# Antibody mutations at the surface of a predicted adenylate cyclase

The target is a predicted adenylate cyclase from Methanobacteriales, possibly a single domain of the full protein.

Target sequence: MIEVEVKAKISSGDEVSERIISLGGRHVSDEEQTDIYFNAPHRDFAETDEALRIRKTGERTFITYKGPKIDDRSKTRKELEVEVADAETAAGILESLGFRRVRDVLKERRTYSLEDFTISIDTVRGLGTYLEIERDLPDGSDYGDALSEIFELYRKLGVSEGFERKSYLELLEAEAE

Starting antibody Fv: VH: EVQLVESGGGLVQPGGSLRLSCAASGFTLRNAAIHWVRQAPGKGLEWVGLINPSLGQTIYDPKFQDRATISADNSKNTAYLQMNSLRAEDTAVYYCARLTDYGFDYWGQGTLVTVSS VL: DIQMTQSPSSLSASVGDRVTITCRASRDIIEFLNWYQQKPGKAPKVLIYYADSLYEGVPSRFSGSGSGTDYTLTISSLQPEDFATYYCLQGLNNSRTFGQGTKVEIK

Backbone model:
């Protein structure tokens, strides 16, 4: 399955949440996510467009590797992800191999389901509020129609601008300058 | 430094075959999408196809689908374009390019394929 | 397949002229359109991505605009180094489609 995802900065998560519900969307979950990002000792992930993180979400912890973006239309990347029992031990393993922590991304995520769409409202520490709409497609699918449908849903939610292709990590790094 | 270097061009008779190489450096090919674009002498750019090894995806423009095969060898960090049943109209410079958020901002210098008897 | 119709196919202009090149897509491509410059014997270089965003290092005299099916590249004051061939490229589909190209020649 391939995820097709579009992100936009928004001014009010509560207004968008109300519109999601009025369109027949259903609330799925609220979670706090702490993402601890690492850089490699032998290459610079900012230059290679890679990412390595430990994510704590609820009571669960994951290690995720993301390869370079392979599509300029959506945030599609190769992902390898595994659940681990302990975030501090996992971080210690990576640090012992020479990986360095570079930044944490902290956010509160409200997730909604509407038809085939997953809709997330993120309040990201240091950045503000963002809306992400995504849809899964079979491997080998052409994404053009799915993108058109996602942008139409943005219009129905009252969002016509603020579309963002940078990750939260990239946005936080840009503001630190 | 990200670099792409094409090779394997040359003179080929009609009906023949060629295998072009795109050697990548500065990134891991397995985690990237590589596109092939060609340009006949004095003509415009024409998209041929792509390989995305991490998704197991190869996509071709329909006009090449019967005669082209794009593949990758991750151990050599190299992508390939195999062209079969070559015709005079396949005479072109063949480029490989990496797709990023900015479109194709990493291109090789191209390799010339000439199909002539 | 999405077809791209680029016009004009060629134009002659003088240094300092304002130059406008257009691309029309056969369907709404939601600003998934890039512009490329190519000089003889060289690989293309990206100028504009996502319809109106200027690639790093590209002079500010280049600008992109448009939405839906109609897109425009503008060179506000043509310079000697701008005599080249320009291509639009749609990126909505997995397959990509270039416009036919516009050759900008010195008058």
């Amino acid at each position: 399955m391939i995820e097709v995802e579009v992100k936009a900065k928004i001014s009010s998560g509560d207004e968008v949440s109300e519109r999601i519900i009025s369109l027949g969307g259903r609330h799925v979950s609220d979670e706090e996510q702490t993402d601890i990002y690492f850089n490699a000792p032998h290459r610079d992930f900012a230059e290679t467009d890679e990412a390595l993180r430990i994510r704590k979400t609820g009571e669960r912890t994951f290690i995720t590797y993301k390869g370079p973006k392979i599509d300029d239309r959506s945030k599609t990347r190769k992902e390898l992800e595994v659940e681990v029992a302990d975030a501090e031990t996992a971080a210690g393993i990576l640090e012992s191999l020479g990986f360095r922590r570079v930044r944490d991304v902290l956010k509160e995520r409200r997730t909604y389901s509407l038809e085939d769409f997953t809709i997330s409202i993120d309040t990201v520490r240091g950045l503000g509020t963002y809306l992400e709409i995504e849809r899964d497609l079979p491997d080998g699918s052409d994404y053009g129609d799915a993108l058109s449908e996602i942008f139409e849903l943005y219009r129905k939610l009252g969002v016509s601008e603020g579309f963002e292709r940078k990750s939260y990590l990239e946005l936080l790094e840009a503001e630190a300058e | 430094e990200v670099q792409l270097v094409e090779s394997g061009g040359g003179l080929v008779q009609p009906g023949g075959s060629l295998r072009l190489s795109c050697a990548a450096s500065g990134f891991t090919l397995r985690n990237a999408a590589i596109h092939w674009v060609r340009q006949a002498p004095g003509k415009g750019l024409e998209w041929v196809g792509l390989i995305n090894p991490s998704l197991g995806q190869t996509i071709y423009d329909p006009k090449f689908q019967d005669r082209a095969t794009i593949s990758a060898d991750n151990s050599k960090n190299t992508a390939y374009l195999q062209m079969n049943s070559l015709r005079a109209e396949d005479t072109a410079v063949y480029y490989c390019a990496r797709l990023t958020d900015y479109g194709f901002d990493y291109w090789g210098q191209g390799t010339l394929v000439t199909v002539s008897s | 397949d999405i077809q791209m119709t680029q016009s004009p196919s060629s134009l002659s202009a003088s240094v300092g002229d304002r130059v406008t090149i257009t691309c029309r897509a056969s369907r709404d491509i939601i600003e998934f359109l890039n512009w490329y410059q190519q000089k003889p014997g060289k690989a293309p270089k990206v100028l504009i991505y996502y319809a109106d965003s200027l690639y790093e290092g590209v002079p500010s005299r280049f600008s992109g605009s448009g939405s839906g099916t109609d897109y425009t590249l503008t060179i506000s004051s043509l310079q000697p180094e701008d005599f080249a061939t320009y291509y639009c490229l749609q990126g909505l589909n997995n397959s990509r489609t270039f416009g036919q190209g516009t050759k900008v020649e010195i008058k």

The site centres on a target loop, K69 to R73, where hydrophobic I70 sits among charged residues. The light chain also reaches a second loop around D142 and the helix carrying L147, S148 and F151. Numbering is sequential along each chain and follows no antibody scheme. All structures and outcomes here are a model's predictions, plausible but untested by experiment. Each design is compared with the parent sequence, the best one up to that point.

1. Heavy-chain D101K and light-chain I30Y together raise predicted affinity. In CDR-H3, D101 gives up a salt bridge with target K69, and the lysine only grazes D71 and D72. In CDR-L1, tyrosine keeps the isoleucine's packing on target S148 and F151 and adds a hydrogen bond to E152. Light-chain N34 also gains a hydrogen bond to target D72. Either mutation could be responsible, and both enter the parent sequence.

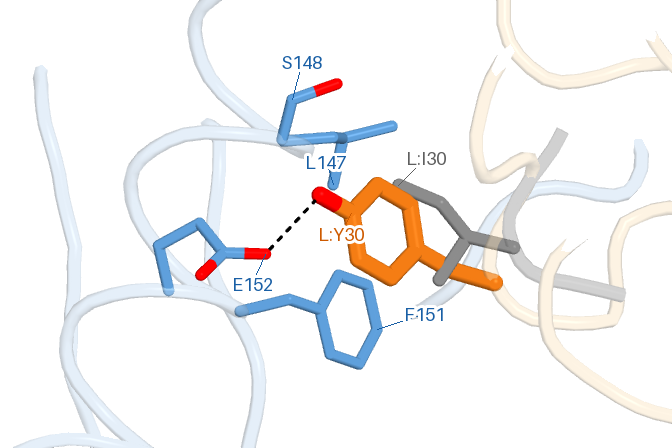
Light-chain I30Y beside target L147, S148, F151 and E152, with the old side chain gray, the new one orange and the target's residues blue. Throughout, dashed lines are the polar contacts of just the one model drawn; the description keeps to bonds found in a majority of the models.

2. Heavy-chain K101S leaves predicted affinity about where it was. The lysine's faint contact with target D71 and D72 gives way to a hydrogen bond from the serine's backbone to R165. A positive charge seems dispensable here, and the parent sequence keeps K101.

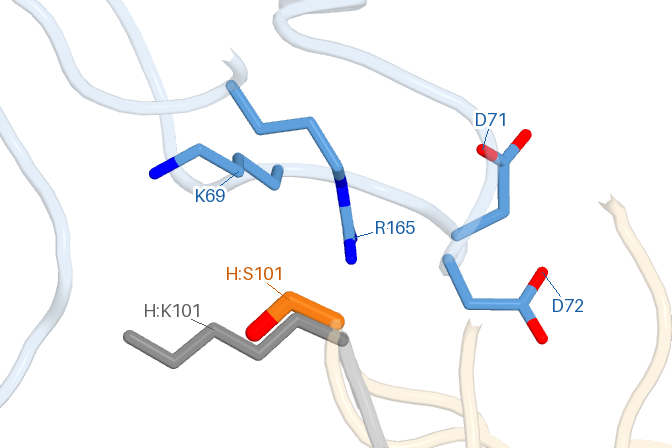
Heavy-chain K101S with target K69, D71, D72 and R165.

3. With heavy-chain A33L and Q57H, the antibody is less likely to bind, by the model. Leucine in CDR-H1 packs on target I70 and D71, where alanine only brushed I70, and histidine in CDR-H2 extends the glutamine's G140 contact to D139. Heavy-chain L55, however, loses I70. The larger residues may disturb their neighbours' fit, but the contacts give no clear explanation. Neither is kept.

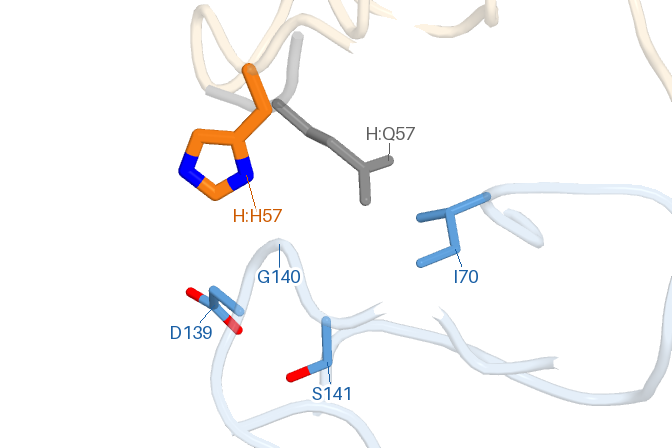
Heavy-chain Q57H with target I70, D139, G140 and S141.

4. Light-chain Y30S and L92D make predicted affinity fall sharply. The model cannot place this antibody reliably, so only the old contacts can guide us. Y30 covered target S148 and F151, while L92 in CDR-L3 packed on G144 and L147. Shrinking one and charging the other probably leaves the helix's hydrophobic face poorly covered. The parent sequence stands.

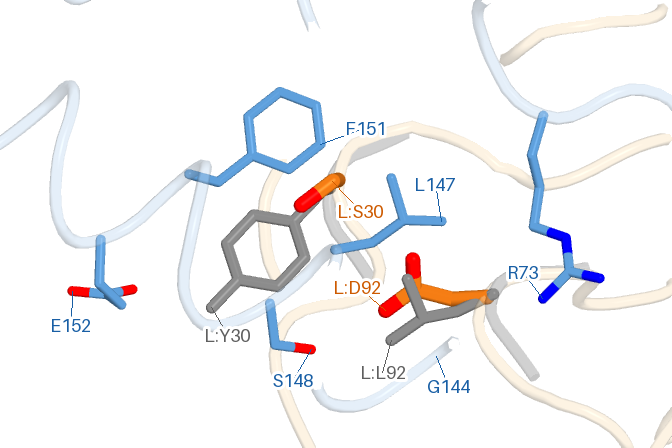
Light-chain L92D and Y30S, laid onto the parent's pose, with target R73, G144, L147, S148, F151 and E152.

5. Heavy-chain L99F lowers predicted affinity and is dropped. The CDR-H3 leucine packs on target D71 and D72, whereas phenylalanine, though larger, only skims these residues and I70. The hydrogen bond from light-chain N34 to D72 also goes. A flat, rigid ring probably fits this loop less well than a branched aliphatic side chain.

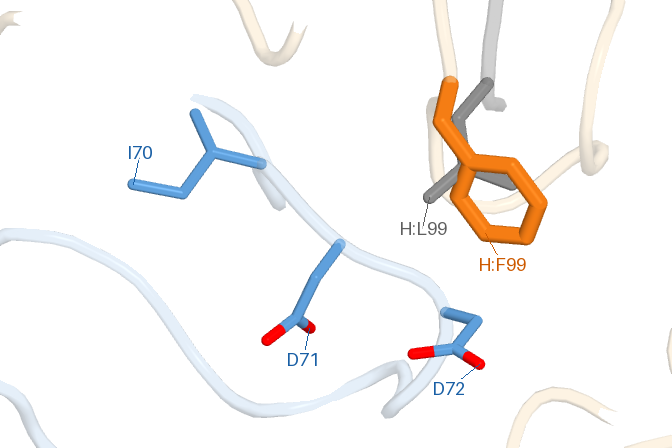
Heavy-chain L99F against target I70, D71 and D72.

6. Combining heavy-chain L55Y with light-chain R96Y leaves the antibody much less likely to bind, by the model. No dependable pose emerges. In the parent, L55 packs on target I70 and K78, and R96 in CDR-L3 forms salt bridges with D71 and D72. Tyrosine cannot replace that charge pairing, a plausible cause, although extra bulk at heavy-chain 55 could also contribute. Both mutations are discarded.

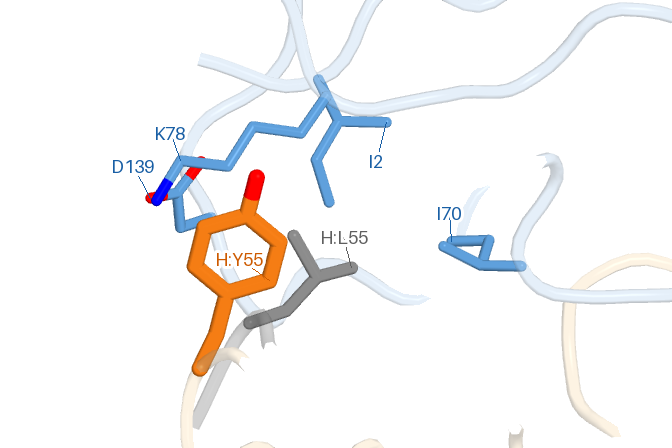
Heavy-chain L55Y, laid onto the parent's pose, with target I2, I70, K78 and D139.

7. Light-chain Y50Q makes little difference to predicted affinity. Glutamine in CDR-L2 packs on target R165, as tyrosine did. An aromatic ring can stack favorably on arginine, but that appears to count for little here. Y50 stays.

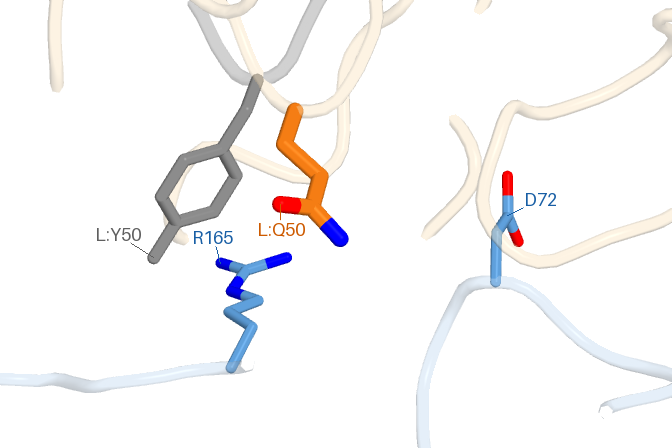
Light-chain Y50Q with target D72 and R165.

8. After light-chain Y30N, the antibody is about as likely to bind as its parent, by the model. Asparagine still packs on target F151 but loses the S148 contact and the E152 hydrogen bond. Those tyrosine contacts therefore look optional, which suggests that L92D was the costlier mutation in design 4. The parent sequence is unchanged.

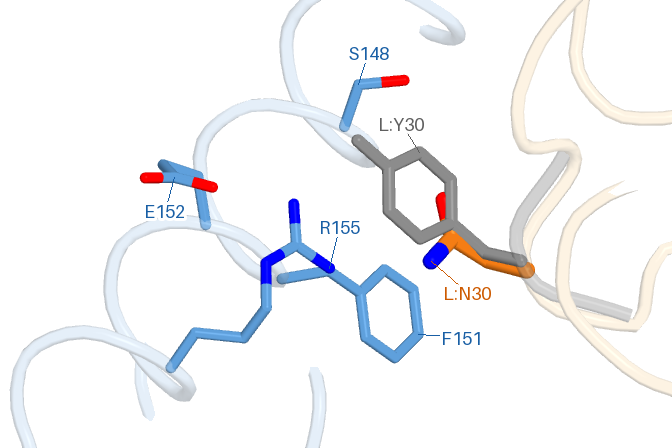
Light-chain Y30N with target S148, F151, E152 and R155.

9. Predicted affinity holds steady with light-chain Y50A. Even alanine packs on target R165 in the tyrosine's place. Since large, medium and small side chains fare alike, this position seems permissive. The tyrosine is retained.

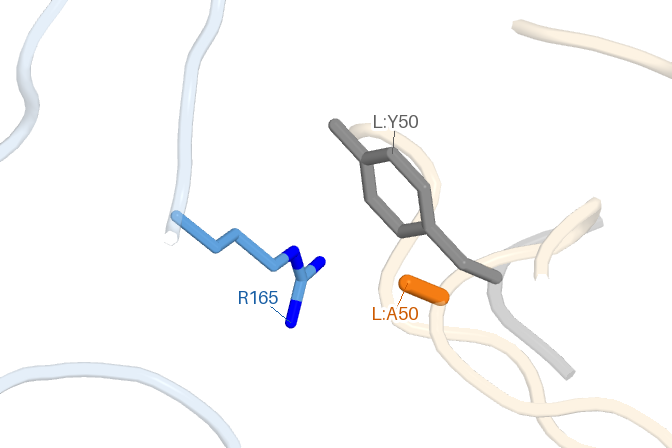
Light-chain Y50A beside target R165.

10. Heavy-chain G103N with light-chain Y50F brings a steep fall in predicted affinity. The complex is too uncertain to read new contacts from. Previously, G103 in CDR-H3 lay just within reach of target D72, and Y50 packed on R165. Given the tolerance at light-chain 50, suspicion falls on G103N, which may crowd the interface or restrict the loop's backbone, though it is not tested alone. Neither is carried forward.

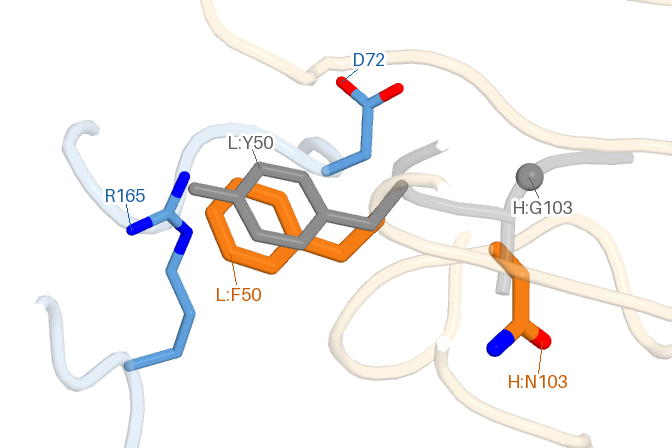
Light-chain Y50F and heavy-chain G103N with target D72 and R165.

11. Heavy-chain N52I and light-chain N94D make the antibody more likely to bind, by the model. In CDR-H2, isoleucine packs on target I70, which asparagine hardly reached, while heavy-chain L55 loses that contact. In CDR-L3, aspartate turns a hydrogen bond with target R73 into a salt bridge, despite lying near the like-charged D142. Light-chain N93 also gains a hydrogen bond to D142. Both mutations make chemical sense, their shares cannot be separated, and this becomes the parent sequence.

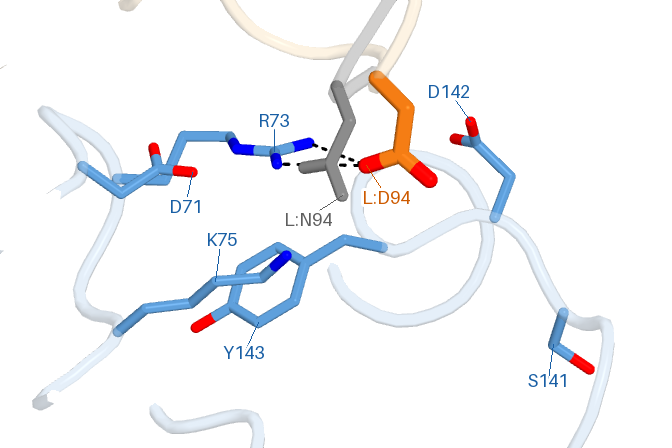
Light-chain N94D with target D71, R73, K75, S141, D142 and Y143.

12. On its own, heavy-chain L99Q causes predicted affinity to fall a long way. Glutamine keeps the leucine's packing on target D71 but loses D72. Heavy-chain A33 also slips off I70, and light-chain N34 loses its hydrogen bond to D72. Together with L99F, this suggests that both leucine's shape and its nonpolar character matter, even beside acidic residues. L99 remains.

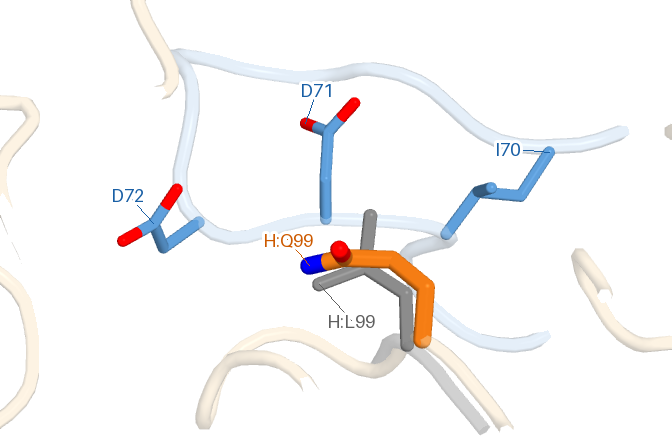
Heavy-chain L99Q against target I70, D71 and D72.

13. A design carrying light-chain Y30D and Y49R is far less likely to bind, by the model. It has no trustworthy placement on the target. Y30 packed on target S148 and F151, and framework Y49 lay at the edge of R165. Aspartate would put a charge against the phenylalanine, and arginine would approach another arginine. Either could be harmful, and the parent sequence keeps both tyrosines.

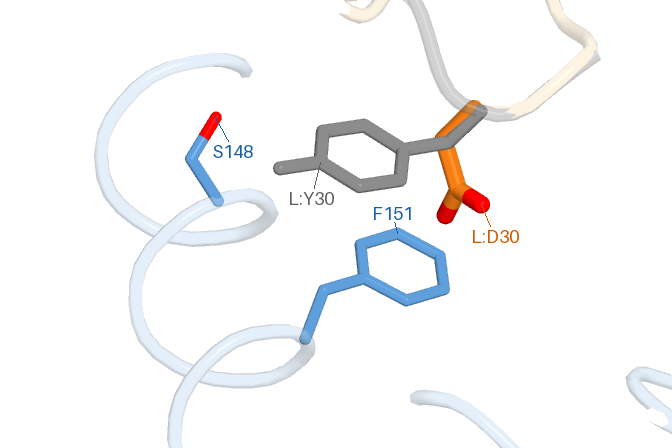
Light-chain Y30D, laid onto the parent's pose, with target S148 and F151.

14. Predicted affinity rises with heavy-chain N31I. The CDR-H1 asparagine only brushed target I70, while isoleucine packs on R77 and hydrogen-bonds to it through its own backbone. The branched side chain probably rests on the arginine's aliphatic stem, helping to position that bond. This seems to outweigh the renewed closeness of heavy-chain R30 to target K78, both positive. I31 joins the parent sequence.

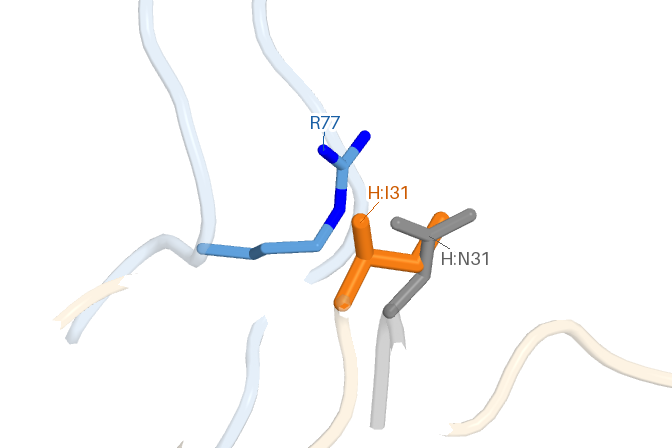
Heavy-chain N31I beside target R77.

15. Pairing heavy-chain A33G with L99Q sends predicted affinity far below the parent's. Glycine lacks the methyl group that packed on target I70. Glutamine still packs on I70 and D71, as leucine did, but heavy-chain I31 leaves R77 for P68. L99Q was already costly alone, so the glycine's effect is unclear. Both are set aside.

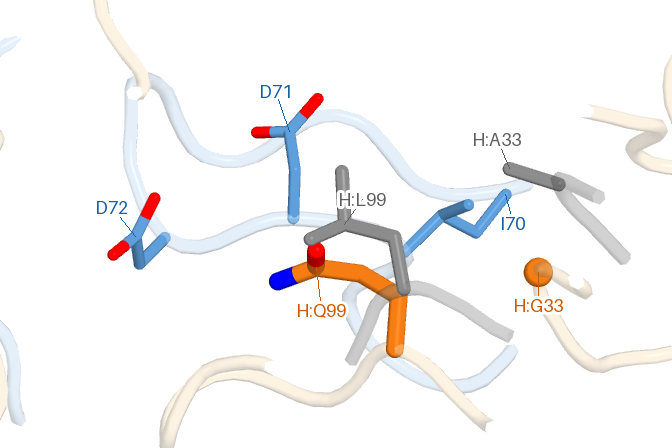
Heavy-chain L99Q and A33G with target I70, D71 and D72.

16. With heavy-chain L99Q and light-chain N93S, predicted affinity falls heavily. Glutamine holds target D71 but loses I70, and the shorter serine gives up the asparagine's hydrogen bonds to D142 and D145. Heavy-chain I31 loses R77, and heavy-chain T100 loses its backbone hydrogen bond to D72. Again L99Q could account for the result, leaving the serine's cost unknown. The parent sequence is kept.

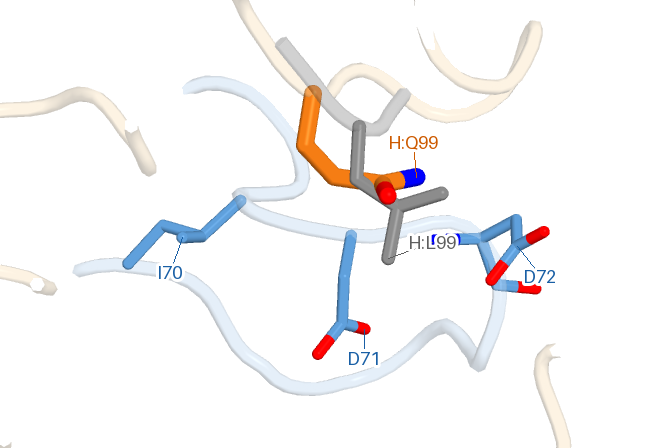
Heavy-chain L99Q with target I70, D71 and D72.

The best overall is design 14, which carries heavy-chain N31I, N52I and D101K with light-chain I30Y and N94D. Its modelled interface is confident, and its predicted affinity is far above that of the starting antibody.

Final sequence: VH: EVQLVESGGGLVQPGGSLRLSCAASGFTLRIAAIHWVRQAPGKGLEWVGLIIPSLGQTIYDPKFQDRATISADNSKNTAYLQMNSLRAEDTAVYYCARLTKYGFDYWGQGTLVTVSS VL: DIQMTQSPSSLSASVGDRVTITCRASRDIYEFLNWYQQKPGKAPKVLIYYADSLYEGVPSRFSGSGSGTDYTLTISSLQPEDFATYYCLQGLNDSRTFGQGTKVEIK

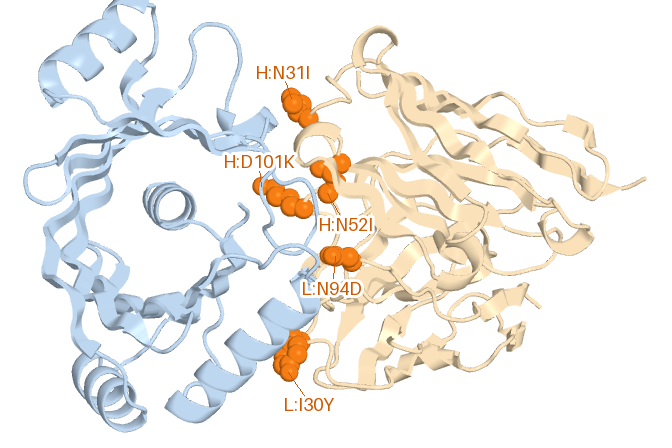
The final complex, with the target pale blue, the antibody pale orange and the side chains that differ from the start as orange spheres.

The predictions favor aliphatic heavy-chain residues around the target's central loop: leucine at 99 against I70 and D71, alanine at 33 and isoleucine at 52 against I70, and isoleucine at 31 against R77. The evidence is firmest at 99 and 31, which were changed alone.

From the light chain, they favor complementary charges, with R96 paired to target D72 and D94 to R73, supported by hydrogen bonds from N34 and N93. Light-chain F32 and L92 supply hydrophobic cover for the helix, and either tyrosine or asparagine serves at light-chain 30, against F151. Light-chain 50 tolerates varied side chains. Heavy-chain 101 accepted serine when tested, although its lysine forms salt bridges with target D49 and E170 in the final model.

The clearest things to avoid are glutamine and phenylalanine at heavy-chain 99. On the weaker evidence of paired mutations, the predictions also argue against acidic residues at light-chain 30 or 92, arginine at light-chain 49, removing the charge at light-chain 96, and adding bulk at heavy-chain 33, 55 or 103.